Interviewer: Which surface of the target does the binder cover?

Designer: A short helix and the loops around it, on a thioredoxin family protein from Bacillaceae. The binder is a nanobody.

Interviewer: Here is the target: MSKSILKFSRVGCNPCKVMSNFLQDKGVDYKELDVEEDAQLAVQYGIGGVPTLLLVDENNDVLDRVVGFNPSDIEELISKQ

And the starting nanobody: DVQLVESGGGLVQPGGSLRLSCAASESKVPFLTVAWYRQGPGEQRELVAVIFNDDGTIYADSVKGRFTISRDNAKNMVYLLMSNLRPEDTAVYYCNRGANNPWGQGTQVTVSS

Folding the sequences together gives this model.
């Protein structure tokens, strides 16, 4: 079954841009979510700050979570996709 | 996994103010995103305000400029300061952390002239 990568961001967040560049350089498909625009989802997933990267299954259950820009943790999350 | 308890509701006149409190049962709980919701008579529960772990805040359009969410980490408390209250703000107010935390009993706010 397919897994999806969600990225929670906020306008004006420089670490969010760094994470996006990192993901794009690796050719990773992800869905960008804005905590202001998608606030109910941010609360549902327990998003504590930005950026936050989630790996979710087809039922939207969280399989892995990376808070902040941490290349090693991000690569580990991607490897589980 | 953290029980949240709402308090501070009551009866106020239009234009009045109230401060709601959201207490966590455990004093050492890591700070997480906390949201206030409300449910008016015959309505679905709606999101009112969010405070994120990084202190970013979000408000529903209907309460922007009138409500302020804040937190006191030393007391492990989250507050909702409601000002310039209107009859349409009448509701049971709930705080919740998300992530499958159960809903508390809520605290009733009634705005009536």
């Amino acid at each position: 079954m397919s897994k999806s990568i969600l990225k929670f961001s906020r306008v004006g967040c420089n670490p969010c841009k760094v994470m996006s560049n990192f993901l794009q350089d690796k050719g990773v498909d992800y869905k960008e979510l804005d905590v202001e625009e998608d606030a109910q989802l941010a609360v549902q997933y327990g998003i504590g700050g930005v950026p936050t990267l989630l790996l979710v299954d087809e039922n939207n259950d969280v399989l892995d979570r990376v808070v902040g820009f941490n290349p090693s943790d991000i690569e580990e999350l991607i490897s589980k996709q | 996994d953290v029980q949240l308890v709402e308090s501070g509701g009551g009866l106020v006149q239009p234009g009045g103010s109230l401060r709601l409190s959201c207490a966590a049962s455990e004093s050492k709980v890591p700070f997480l995103t906390v949201a206030w919701y409300r449910q008016g008579p015959g309505e679905q529960r709606e999101l009112v305000a969010v405070i994120f772990n990084d202190d970013g805040t979000i408000y529903a359009d209907s309460v922007k400029g009138r409500f302020t969410i804040s937190r006191d980490n030393a007391k492990n408390m989250v507050y909702l300061l409601m000002s310039n209250l209107r009859p349409e703000d009448t509701a049971v107010y709930y705080c919740n952390r998300g992530a499958n935390n159960p809903w508390g009993q809520g605290t009733q706010v009634t705005v009536s002239s």

How should I read the results?

Designer: Every structure and binding change here is a computational prediction, with no experimental observation behind it. Numbering runs sequentially along each chain, without an antibody scheme. Edits are always in the binder, and each mutant is compared with the parent sequence, the best design so far.

Interviewer: What do F52Y and N53H do in CDR2?

Designer: The pair is predicted to be damaging. It adds a hydroxyl to one ring and replaces an amide with another ring. Neither the starting design nor this mutant has a reliable pose, so no contact explains the loss.

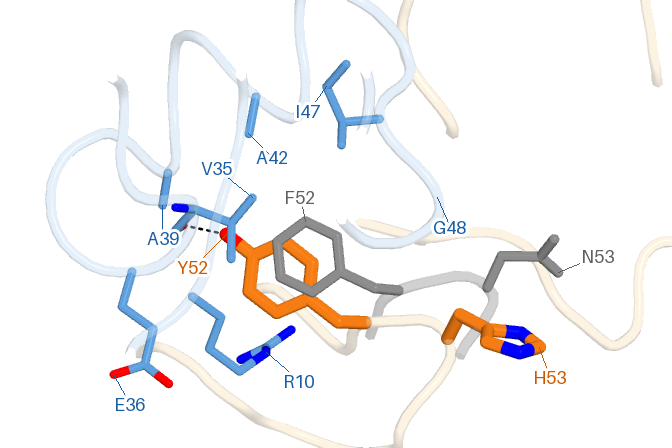
F52Y and N53H near target V35, A42 and G48, with old side chains gray, new ones orange and target residues blue. Throughout, dashed lines are the polar contacts of just the one model drawn; the text follows the consensus of the predictions, so the two can differ.

Interviewer: And F52S with I58R, also in CDR2?

Designer: Predicted affinity decreases. Two hydrophobic side chains become polar, one of them charged, and the binder's placement stays uncertain.

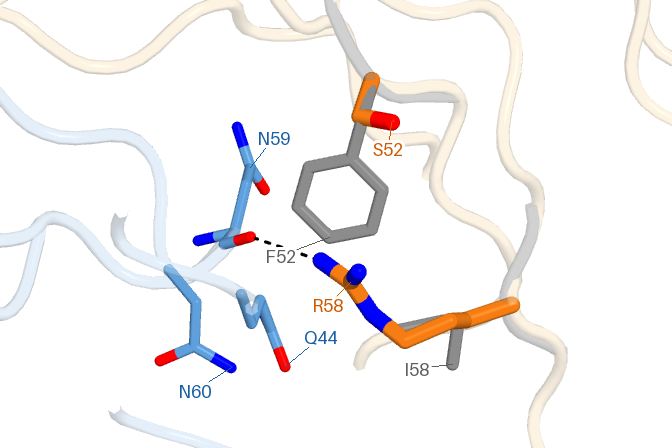
F52S and I58R near target Q44, N59 and N60, with the old binder laid onto the new pose.

Interviewer: Suppose those positions stay hydrophobic, with F52M and I58W?

Designer: That mutant is inferior by the score. A flexible chain at 52 and a large ring at 58 still give no dependable complex.

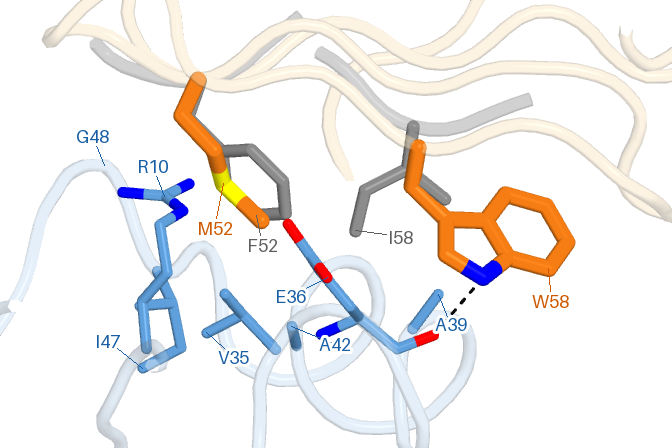
F52M and I58W near target V35, E36, A39 and A42.

Interviewer: What about T33A in CDR1 with A99K in CDR3?

Designer: They are predicted to be tolerated, with little change either way. Losing a hydroxyl and gaining a positive charge leaves the pose unresolved, so the parent sequence stays.

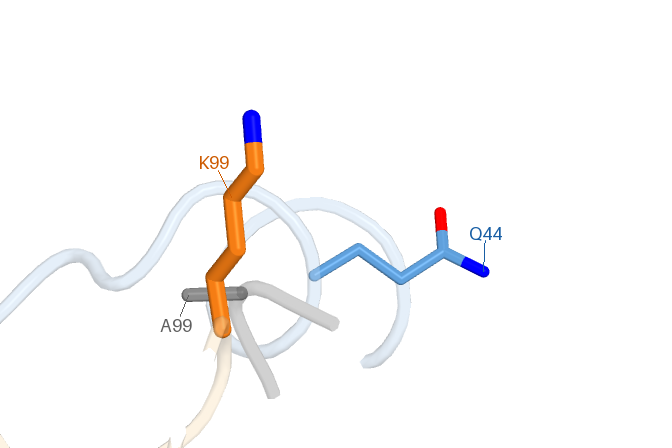
A99K near target Q44.

Interviewer: V50Y in CDR2, together with A99T?

Designer: This is expected to be a weaker binder. Both side chains grow and gain a hydroxyl, but I cannot say what they meet on the target.

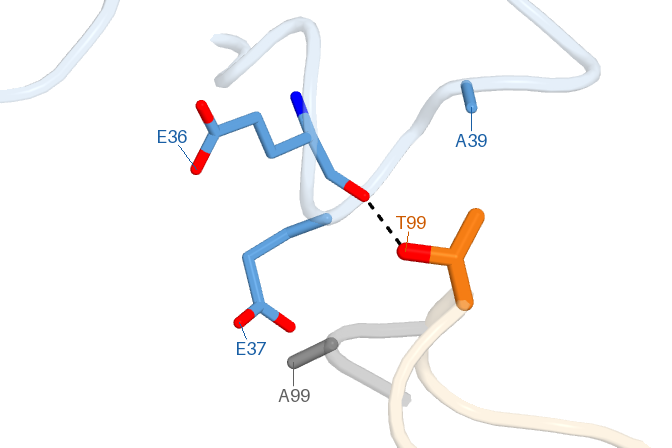
A99T near target E36, E37 and A39, with the old binder laid onto the new pose.

Interviewer: How do T33I and N53Y fare?

Designer: Predicted affinity is about the same. Both positions become more hydrophobic without settling the binder in place, and neither edit is kept.

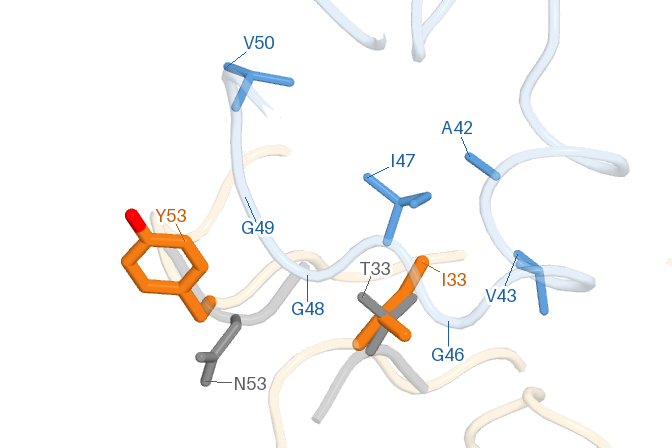
T33I and N53Y near target V43, I47 and G48.

Interviewer: And V50I with G98H, in CDR3?

Designer: The pair is predicted to be damaging. It adds one carbon at 50 and a ring where a flexible glycine was, though the pose is too uncertain to reveal a cause.

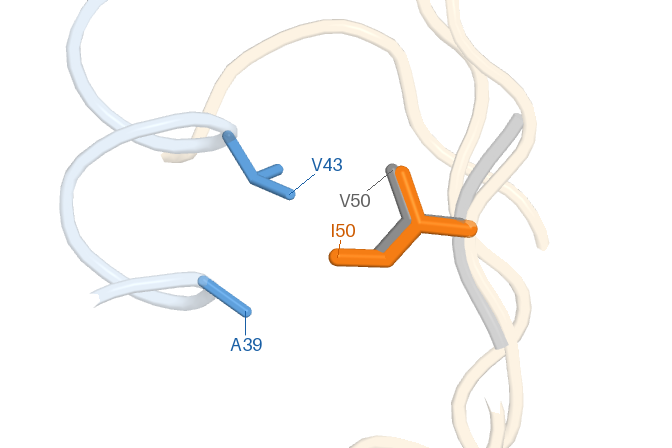
V50I near target A39 and V43.

Interviewer: What happens with A35I, in CDR1, and N53L?

Designer: The mutant is inferior by the score. The extra hydrophobic bulk brings no trustworthy contacts, and the starting design remains the parent sequence.

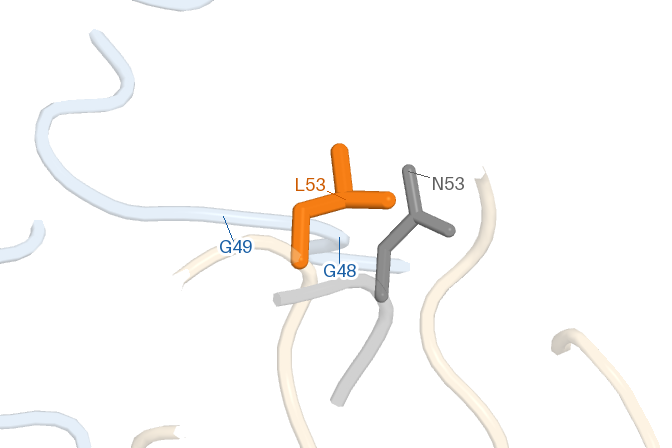
N53L near target G48 and G49.

Interviewer: What about I58V with A99Q?

Designer: The modelled interface improves greatly, and a well-defined pose appears. Binder V58 rests against target E36. Binder Q99 packs against target Y45 and G46, and its backbone hydrogen-bonds to that of target Q44. The smaller valine may fit better, or the longer glutamine may supply useful surface at the end of the helix. I cannot separate the two, and both enter the parent sequence.

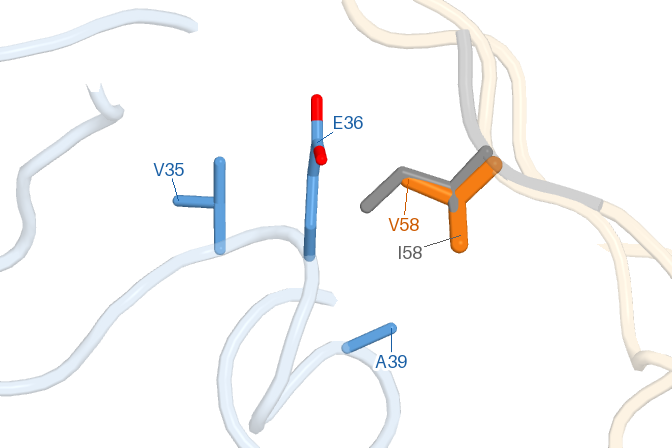
I58V near target V35, E36 and A39.

Interviewer: From there, what do N53H and V58K do?

Designer: Predicted affinity decreases sharply, and the pose is no longer reliable. In the parent sequence, binder N53 lies against target G48, their backbones hydrogen-bonded, while V58 meets target E36. Lysine might seem a natural partner for that glutamate, but there is no sign of such a pairing. Its length may suit the spot poorly, or histidine may disturb the backbone contact.

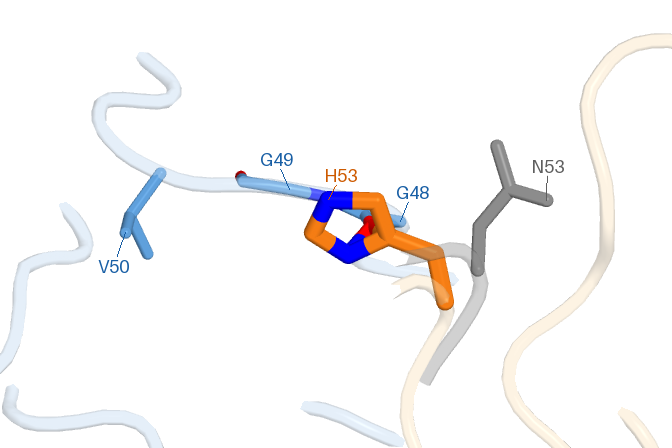
N53H near target G48, G49 and V50.

Interviewer: And D54T in CDR2 with R97K in CDR3?

Designer: The modelled interface deteriorates. Binder D54 forms a salt bridge with target R10 and a backbone hydrogen bond with target G48. Threonine loses both and only grazes target G48 and G49. Arginine and lysine at 97 each just brush target V43, so the likelier cause is at 54, where a neutral side chain cannot complement the charge of R10.

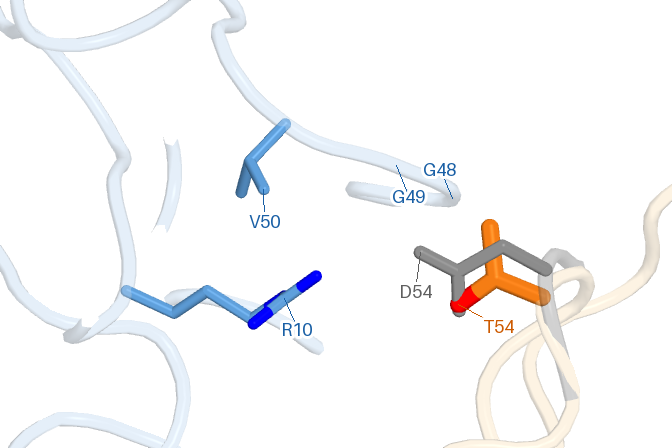
D54T near target R10, G48 and G49.

Interviewer: What about A35K with G56V, in CDR2?

Designer: It is expected to be a much weaker binder, with no dependable pose. Binder A35 sits against target V43, a hydrophobic contact that probably has little room for a long, charged lysine. Binder G56 only skims target R10, but valine could restrict the loop's backbone, so either edit may be responsible.

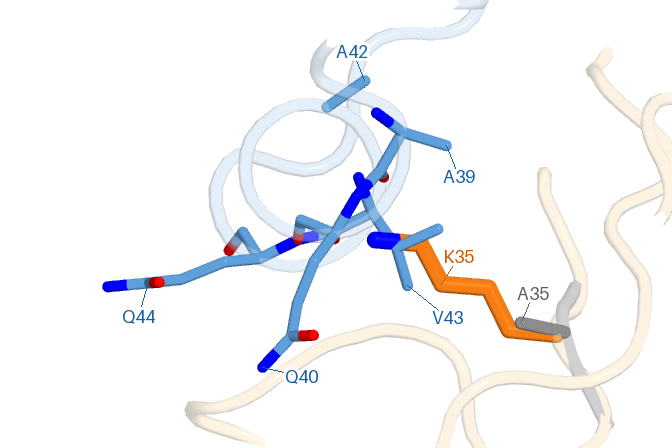
A35K near target Q40, V43 and Q44, with the mutant laid onto the earlier design's pose.

Interviewer: How do T33A and F52A turn out?

Designer: They are predicted to be severely damaging, and the placement becomes uncertain. Binder T33 hydrogen-bonds to the backbone of target I47, and F52 packs against target V35 and A42. Alanines remove both the hydroxyl and the ring covering that hydrophobic patch. T33A was in a tolerated pair earlier, but that parent sequence had no settled interface to lose.

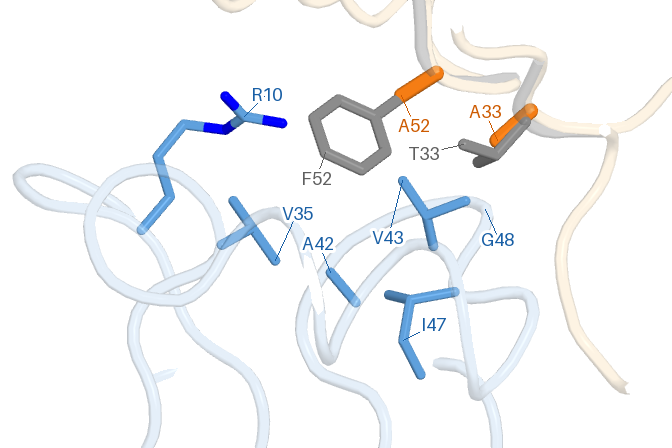
T33A and F52A near target V35, A42 and I47, with the mutant laid onto the earlier design's pose.

Interviewer: And L32G, in CDR1, with N53A?

Designer: Together they are predicted to be advantageous, and both carry forward. Binder A53 keeps the packing and backbone hydrogen bond with target G48, so that contact does not need asparagine's amide. Neither leucine nor glycine at 32 touches the target consistently. Elsewhere, binder framework residue L47 gains a contact with target Q40. The binder may sit a little differently, but the contacts do not show which edit helps.

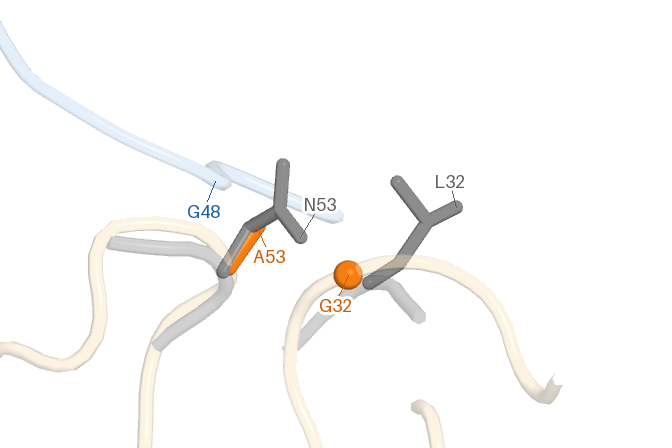
L32G and N53A, with target G48.

Interviewer: What do T33N and N101S, in CDR3, do?

Designer: Predicted affinity decreases steeply, and the contacts do not explain it. Binder N33 still hydrogen-bonds to the backbone of target I47, as threonine does, and position 101 has no lasting contact before or after.

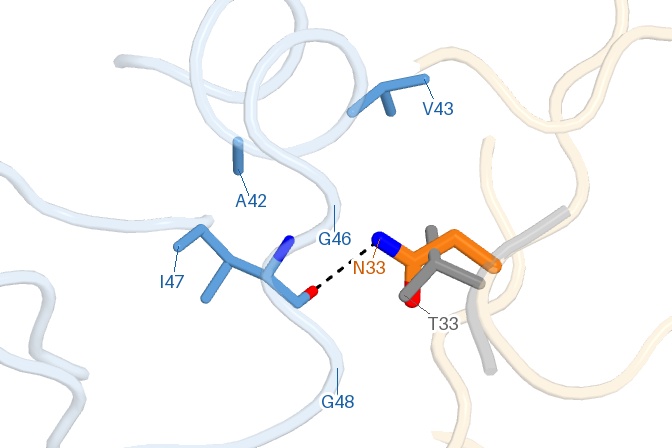
T33N near target V43, G46 and I47.

Interviewer: What if T33N is paired with K28S, in CDR1?

Designer: That mutant is far inferior by the score. This time N33 loses the hydrogen bond and only brushes target V43, G46 and I47, while position 28 makes no consistent contact with either side chain. T33N is common to both mutants, which makes it the main suspect. Threonine's short, branched shape may fit here in a way that asparagine's does not.

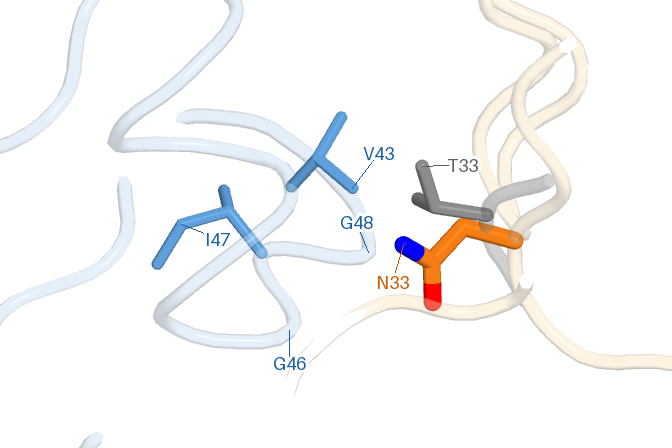
T33N near target V43, G46, I47 and G48.

Interviewer: And V50Y with F52L?

Designer: The modelled interface deteriorates badly, leaving no reliable pose. Binder V50 packs against target V43, where tyrosine may be too large. Leucine at 52 is still hydrophobic, but lacks the broad, flat face that phenylalanine offers to target V35 and A42.

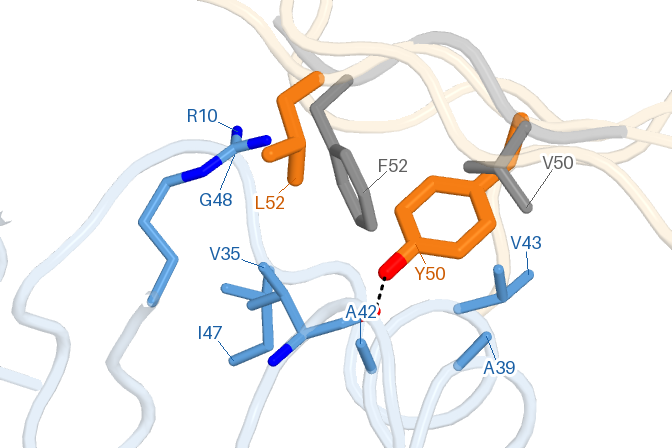
V50Y and F52L near target V35, A42 and V43.

Interviewer: What about F52Y with V58P?

Designer: This is expected to be a stronger binder, and it becomes the parent sequence. Binder Y52 keeps the packing against target V35 and A42 and adds a hydrogen bond to the backbone of V35, presumably through its hydroxyl. P58 meets target E36 and A39, as valine does by this stage, and may stiffen the backbone. The new bond is a plausible reason for the gain, though neither edit is isolated. F52Y also appeared in an inferior mutant, alongside N53H in the starting design, so context seems to matter.

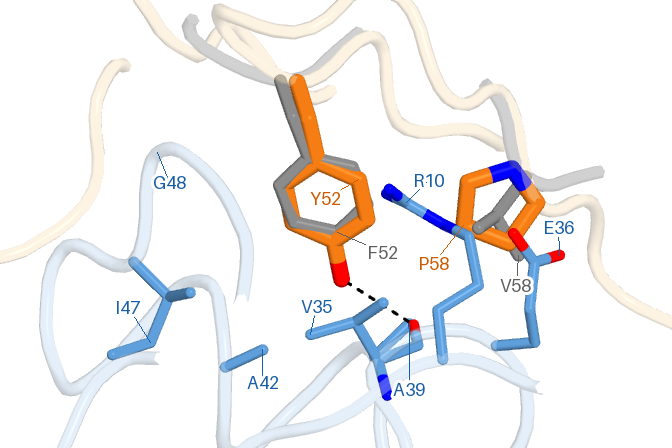
F52Y and V58P near target V35, E36, A39 and A42.

Interviewer: And Y52V with G56E?

Designer: The pair is predicted to be highly damaging, and the pose becomes uncertain. Valine gives up the ring and hydroxyl that engage target V35. Glutamate at 56 could in principle pair with target R10, which glycine only grazes, but nothing shows that it does. Losing glycine's flexibility may also cost something.

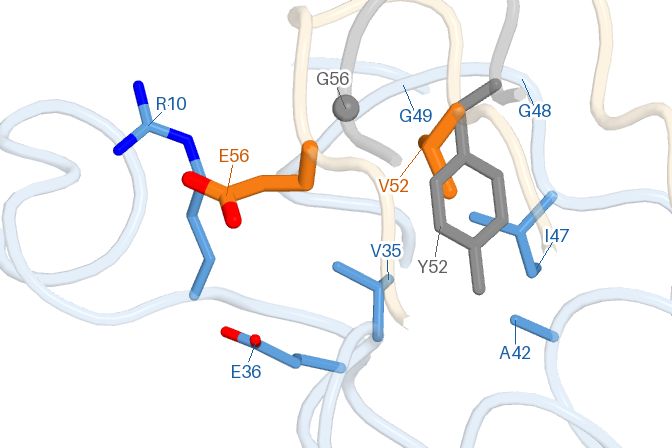
Y52V and G56E near target R10, V35 and A42.

Interviewer: Which design comes out best overall?

Designer: The one carrying L32G, F52Y, N53A, I58P and A99Q relative to the start. It has a confidently modelled interface and is expected to be a much stronger binder than the starting design.

Its sequence is: DVQLVESGGGLVQPGGSLRLSCAASESKVPFGTVAWYRQGPGEQRELVAVIYADDGTPYADSVKGRFTISRDNAKNMVYLLMSNLRPEDTAVYYCNRGQNNPWGQGTQVTVSS

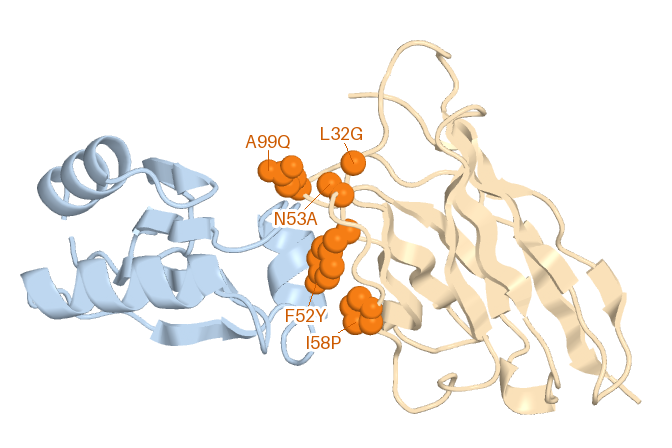
The whole final complex, with the target pale blue, the binder pale orange and side chains that differ from the start as orange spheres.

Interviewer: So what does this target want from a binder?

Designer: The predictions favor compact side chains against the helix, with binder A35 and V50 on target V43, L47 on target A39 and Q40, and P58 on target E36 and A39. Beside them they favor an aromatic ring at binder 52, covering target V35 and A42, with tyrosine also able to bond to the V35 backbone.

Along the target's glycine-rich loop, the favored contacts are mostly with the backbone. Binder T33 hydrogen-bonds to target I47, A53 and D54 both bond to target G48, and Q99 lies against target Y45 and G46. The acidic D54 also supplies the salt bridge to target R10.

Since the edits came in pairs, the warnings are inferences. The predictions argue against bulk at binder 35 and 50, losing the ring at 52, asparagine at 33, histidine at 53, removing the charge at 54, replacing G56, and long or bulky side chains at 58.